Reshaping an antibody against a clostridial DUF3168 protein

The target is a DUF3168 domain-containing protein from Clostridium. Its site combines a glutamate-rich helix, the loop that follows it and a neighbouring strand.

Target sequence: MDIIELVAESLEPLNLDVIYGWYDKNLNDTHITYLEFDNSEGEFANDEATTEEHYITVDLWTKDSSEVTILKKEIKRLLKLGGFFYQDGADQTEPQTDGSILFHITTRWLYEENL

The binder is an antibody Fv with this starting sequence: VH: EVQLVESGGGLVQPGGSLRLSCAASGFNFSNRNMNWVRQAPGKGLEWVGEIIKKLGVPTTHYAESVKGRFTISRDDSKNSLYLQMNSLKTEDTAVYYCARFRRGRIILPGGRLLDYPWGQGTTVTVSS VL: DIVMTQTPLSLSVTPGQPASISCKSSQSLLDDKEIEKFNWVLQKPGQSPQRLIYEASNRYSGVPDRFSGSGSGTDFTLKISRVEAEDVGVYYCMQMLKHITFGQGTKLEIK

This is the structural model for those sequences.
Amino acid sequence: MDIIELVAESLEPLNLDVIYGWYDKNLNDTHITYLEFDNSEGEFANDEATTEEHYITVDLWTKDSSEVTILKKEIKRLLKLGGFFYQDGADQTEPQTDGSILFHITTRWLYEENL
Amino acid sequence: EVQLVESGGGLVQPGGSLRLSCAASGFNFSNRNMNWVRQAPGKGLEWVGEIIKKLGVPTTHYAESVKGRFTISRDDSKNSLYLQMNSLKTEDTAVYYCARFRRGRIILPGGRLLDYPWGQGTTVTVSS
Amino acid sequence: DIVMTQTPLSLSVTPGQPASISCKSSQSLLDDKEIEKFNWVLQKPGQSPQRLIYEASNRYSGVPDRFSGSGSGTDFTLKISRVEAEDVGVYYCMQMLKHITFGQGTKLEIK
């Protein structure tokens, strides 16, 4: 299973929509987006790369503030079980034209692939 | 390769008990939503029940036809799903499948979906 | 419980001709995210069931494009534009809104 599929597979137990990319126009429902935003070569032997580092953003989008803490914890738990290494995150709010608030929770991850 | 393999079927008398197993391989079994579905001879598919995890809390649900008689459990350390069947009736005669049913959409690059096969089934015959 | 009713229960089709299967639910299958919690499943002779269509209209990977799903709310249709010999089997509709319920099945045969 490739690394991008592994992200999606790891998050299946959430029972939420988990969508590759940056799905923006219909973010009224709780869902997750994911994307690889960088990669690089890691460890070397005999002047050749032995690992590749994959940097992944996994973002939670919800209008339900009561879900934020619980879902953020579960996302972290599931991705750690999938072998992803937590880097950092950010919690943001985005006011909507209808007066509601969209919560946008960013988590960033490292996965080290052996070559 | 992803595989689900059912076992533990057999011949049993009405009122008896039987425990089915489903061995999972080729995917991360832990915390995945799992289901039992049965098919009586010459009949259609009937959902038996599920074991799911809602926000970290494991929960089971059952069809009315089996509620109180059947119990679904799992052992994630053995990648195994179980169906304990008690107070068996002749109408419980069926092929029993385990299956992984997704509740949310999983969209991969290019819009492709992951697909997981059903198990091959194990036969339970309840007769005197 | 949500009742799923399929029509017809049996269908005999000349190869290369279209086929159409209907499924009606006793209540709307649209969830609070406006997603149809409705699937189609195929069981070929002597095999375990396999997935065809999710969320009313989306094909699973590896399903030929001659299969199409449509419908919303309580009325759903599976169409096969040109039936092939490998399409023989029993087609089930399936709801996932409130637990899981299958239709009675539609047996597709080649004549």

H: and L: mark the binder's heavy and light chains, each numbered sequentially, and residues without a prefix belong to the target. All structures and outcomes here are computed predictions, untested by experiment. Each round makes one or more swaps in the current lead, the best design so far.

Is H:Arg105Ser/H:Ile106Thr harmful or helpful? Very harmful, by prediction. In the starting design, H:Arg105 of CDR-H3 forms a salt bridge with Asp17 and pairs its backbone with Val18, while H:Ile106 rests against Ala8, Glu12 and Val18. The variant cannot be placed reliably on the target. Small polar side chains probably sacrifice both charge pairing and hydrophobic contact, though this round cannot separate the two.

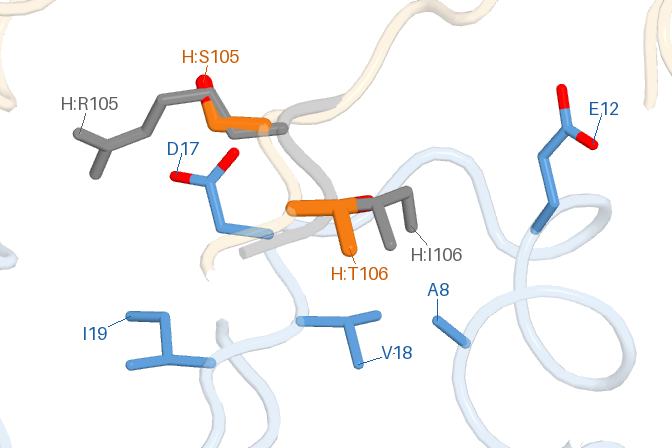
H:Arg105Ser/H:Ile106Thr, with old side chains in gray, new ones in orange, and target Ala8, Glu12, Asp17, Val18 and Ile19 in blue. Here and below, any dashes link polar atoms that lie close in one sampled model; only those that persist from model to model count as bonds in the text.

Would H:Arg32Ser/H:Pro109Gly be a gain or a loss for binding? A large predicted loss. H:Arg32 in CDR-H1 holds Glu9 through a salt bridge and a hydrogen bond to its backbone, and also touches Pro13. H:Pro109 in CDR-H3 sits against Ile4 and Tyr20. With both side chains cut back, no dependable binding arrangement emerges, and either swap could be responsible.

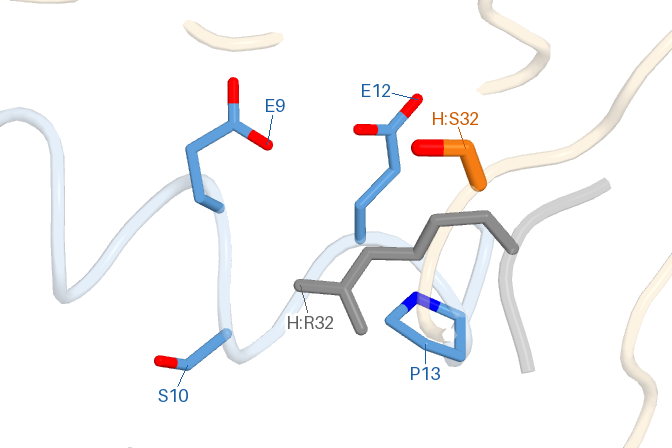
H:Arg32Ser with target Glu9, Ser10, Glu12 and Pro13.

Claim: H:Arg105His makes a better binder than the current lead. Agree or disagree? Disagree; it is predicted to bind far worse, and its position on the target is uncertain. Histidine is shorter than arginine and mostly neutral, so it probably cannot replace the salt bridge to Asp17, a shortcoming serine shares.

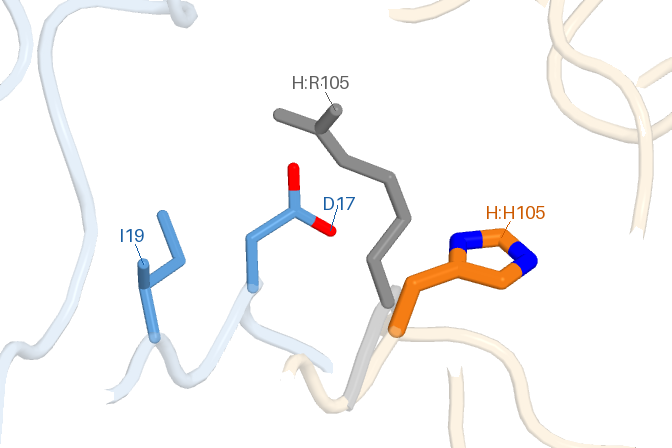
H:Arg105His with target Asp17 and Ile19.

Does the H:Asn31Val variant bind more tightly or more loosely than the current lead? More loosely, in the model. This CDR-H1 position touches Pro13 with either side chain. Nearby, H:Arg32 gains contact with Glu12, but H:Asn33 loses its hydrogen bond to Asn15, suggesting that the branched valine shifts the loop unfavorably.

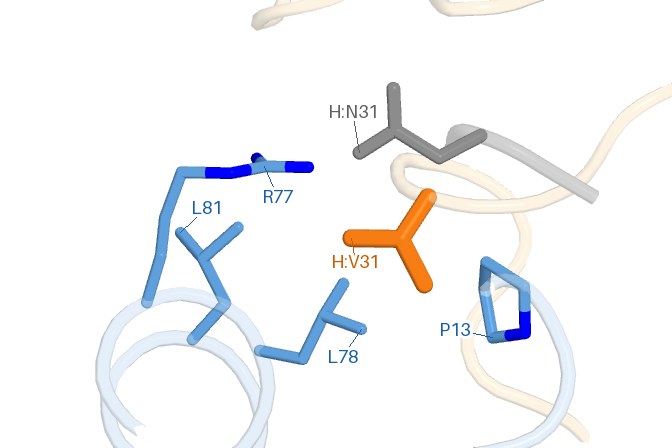
H:Asn31Val with target Pro13, Arg77, Leu78 and Leu81.

Will H:Pro109Leu let the binder engage the target more strongly? No, much less strongly, by prediction. Leucine keeps the contact with Tyr20 but gives up Ile4, which H:Leu108 now touches, and the backbone of H:Ile107 loses its hydrogen bond to Tyr34. Hydrophobicity alone seems insufficient here; proline's ring may hold the loop in shape.

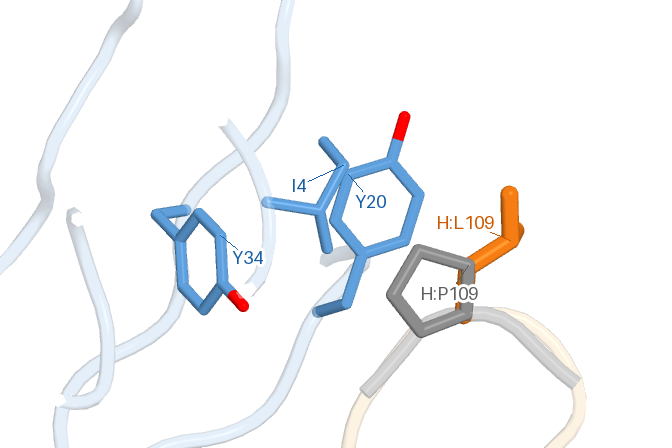
H:Pro109Leu with target Ile4, Tyr20 and Tyr34.

Is H:Arg103Lys harmful or helpful? Neither, apparently: predicted binding is about the same. Lysine lies against Asn15 as arginine does, so one long, positive side chain seems able to stand in for the other at this CDR-H3 position. The swap is not kept.

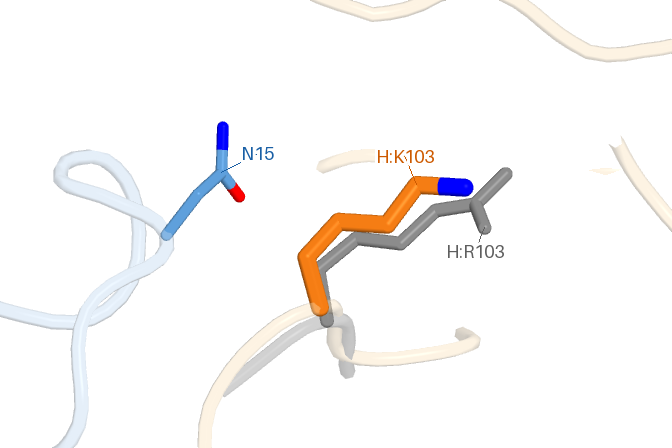
H:Arg103Lys with target Asn15.

Would H:Tyr116Gly/L:Phe38Leu be a gain or a loss? Neither one, as computed. Removing the CDR-H3 tyrosine removes its hydrogen bond to Glu9, but H:Arg102 gains salt bridges to Glu9 and Glu12, which may compensate. The CDR-L1 position has no lasting target contact with either side chain. Neither swap is carried forward.

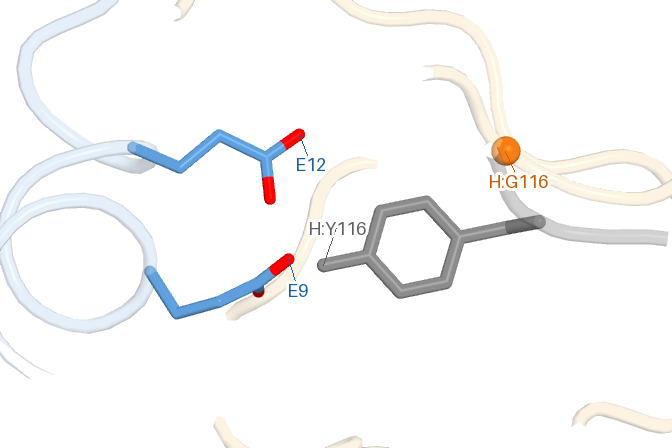
H:Tyr116Gly with target Glu9 and Glu12.

Claim: H:Arg100Glu improves on the current lead. Agree or disagree? Disagree; modelled binding is far worse. H:Arg100 in CDR-H3 forms salt bridges with Glu9 and Glu12, whereas the variant finds no convincing fit. Putting a negative charge beside these glutamates probably turns attraction into repulsion.

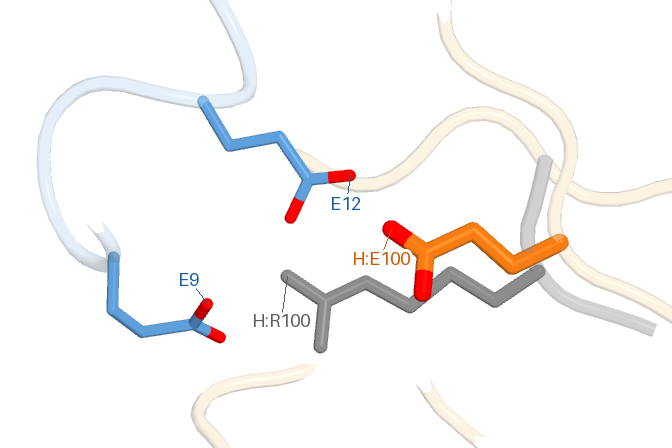
H:Arg100Glu, laid onto the earlier design's pose, with target Glu9 and Glu12.

Does H:Arg32His/H:Leu108Asn tighten or loosen the hold on the target? It is predicted to loosen it greatly. The swaps replace the arginine that pairs with Glu9 and the CDR-H3 leucine that leans on Glu5, and the resulting complex is too uncertain to read. Lost charge and lost nonpolar surface are both plausible causes.

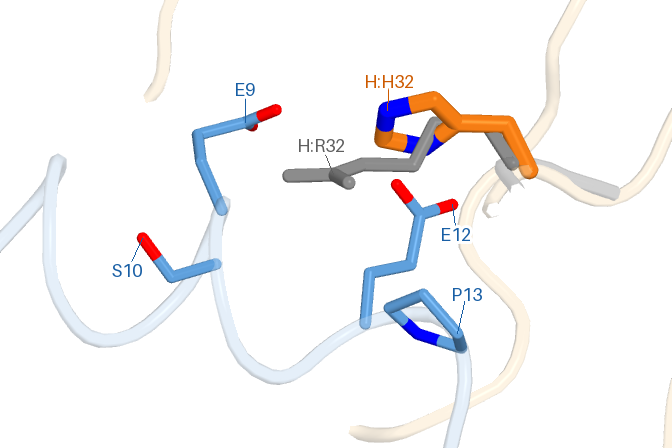
H:Arg32His with target Glu9, Ser10, Glu12 and Pro13.

Will H:Lys53Tyr let the binder engage more strongly? Yes, more strongly, in the model. The CDR-H2 lysine only grazes Pro13 and Asn15, while the tyrosine's backbone forms a hydrogen bond to Asn15. Since that bond comes from the main chain, the ring may help indirectly by settling the loop. This variant becomes the current lead.

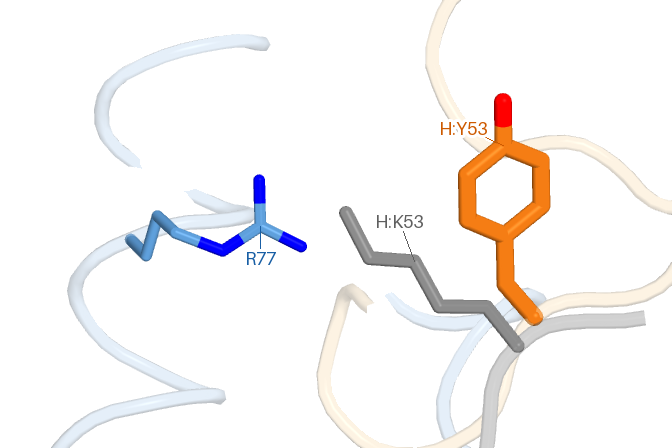
H:Lys53Tyr with target Arg77.

Is H:Pro109Gly harmful or helpful? Very harmful, the prediction says. Where proline meets Ile4 and Tyr20, glycine only brushes Tyr20, and H:Ile106 comes away from Glu12 and Val18. New contacts by H:Leu108, H:Leu114 and H:Tyr116 evidently do not make up the difference. As with leucine, losing proline's constraint may disturb the surrounding loop.

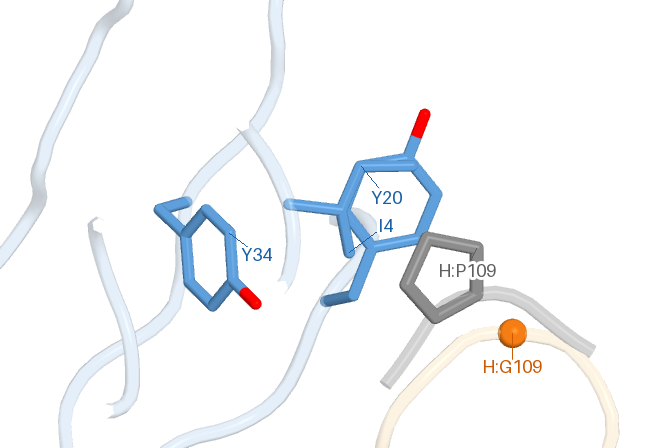
H:Pro109Gly with target Ile4, Tyr20 and Tyr34.

Would H:Asn28Ile/H:Gly104Phe be a gain or a loss for binding? A predicted gain. In CDR-H1, H:Asn28 hardly reaches Glu9, whereas isoleucine lies against Glu9 and Ser10 and hydrogen-bonds to Glu9 through its own backbone. In CDR-H3, phenylalanine turns glycine's glancing contact into packing against Asn15 and Leu16. Added nonpolar surface may outweigh the contacts lost between H:Asn33 and Asn15, H:Leu55 and Glu74, and H:Arg102 and Glu12. Neither swap can be credited alone, and both join the current lead.

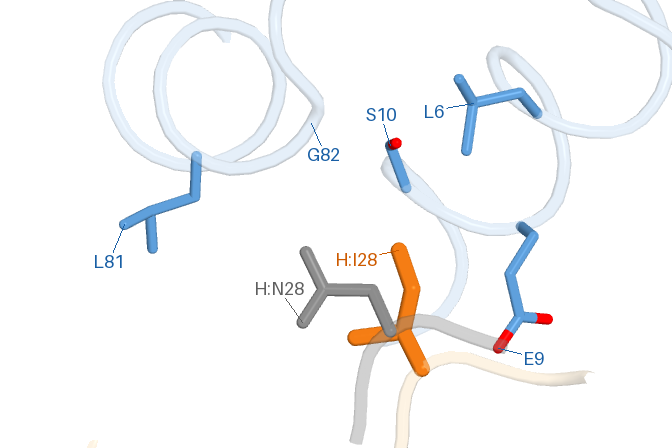
H:Asn28Ile with target Leu6, Glu9, Ser10, Leu81 and Gly82.

Claim: H:Lys54Arg/H:Pro109Gly makes a better binder than the current lead. Agree or disagree? Disagree; it is expected to bind far worse. The CDR-H2 lysine has no stable target contact, and arginine merely skims Asn15. Glycine again gives up proline's packing, and the contacts of H:Ile106 with Val18 and H:Ile107 with Tyr34 disappear, although H:Arg112 gains a salt bridge to Asp2. Given its effect alone, the glycine is the likely cause.

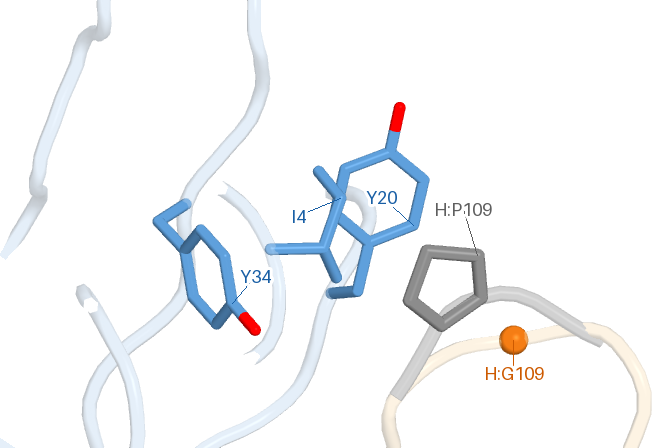
H:Pro109Gly with target Ile4, Tyr20 and Tyr34.

Does H:Pro109Gly/L:Phe38Leu bind more tightly or more loosely than the current lead? Far more loosely, as modelled. The light-chain position still makes no steady contact, and glycine only faintly reaches Ile4 and Tyr20. H:Leu108 picks up Ile4 and H:Arg112 pairs with Asp2, but the hydrogen bond from H:Ile107 to Tyr34 is lost, again suggesting a loop that depends on its proline.

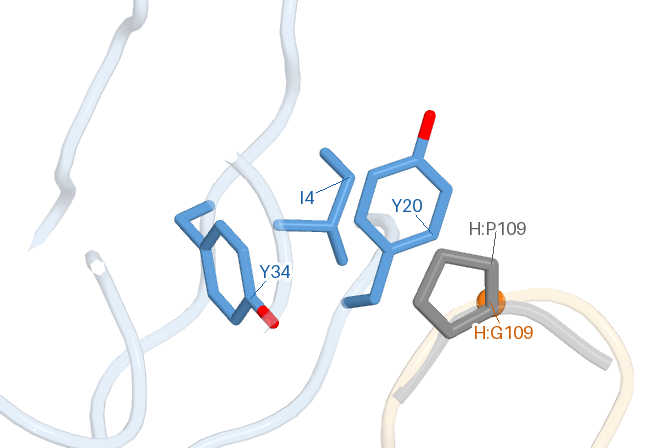
H:Pro109Gly with target Ile4, Tyr20 and Tyr34.

The best design carries H:Asn28Ile/H:Lys53Tyr/H:Gly104Phe. It is predicted to bind far better than the start, with a confidently modelled interface.

Final sequence: VH: EVQLVESGGGLVQPGGSLRLSCAASGFIFSNRNMNWVRQAPGKGLEWVGEIIYKLGVPTTHYAESVKGRFTISRDDSKNSLYLQMNSLKTEDTAVYYCARFRRFRIILPGGRLLDYPWGQGTTVTVSS VL: DIVMTQTPLSLSVTPGQPASISCKSSQSLLDDKEIEKFNWVLQKPGQSPQRLIYEASNRYSGVPDRFSGSGSGTDFTLKISRVEAEDVGVYYCMQMLKHITFGQGTKLEIK

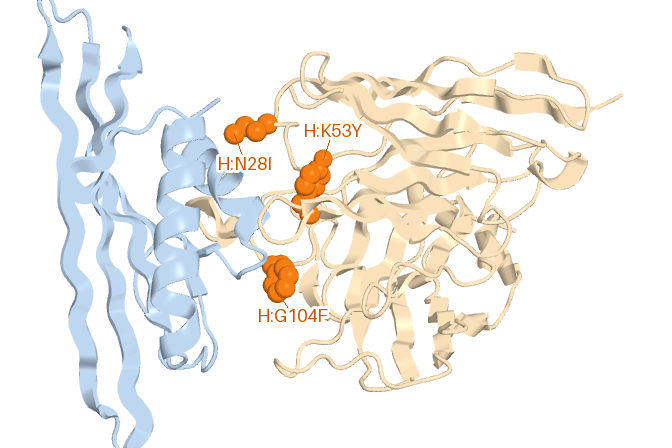
The final complex, with the target pale blue, the binder pale orange and side chains that differ from the start as orange spheres.

For this target, the predictions favor positive charge facing the acidic residues: H:Arg100 at Glu9 and Glu12, and H:Arg105 at Asp17. H:Arg112 similarly meets Glu5 but is never varied, and H:Arg32 looks worth keeping, though it is changed only alongside other swaps. They also favor a CDR-H3 whose backbone pairs with Val18 and Tyr20 through H:Arg105 and H:Ile107, with nonpolar side chains at H:Ile106 and H:Leu108 and the rigid H:Pro109 against Ile4 and Tyr20.

Around that core, the models prefer the hydrophobic H:Ile28 and H:Phe104, taken together, and the aromatic H:Tyr53, although its hydrogen bond is not among the final contacts. They argue against reversing the charge at H:Arg100, shortening H:Arg105, placing valine at H:Asn31, or trading H:Pro109 for either leucine's bulk or glycine's flexibility.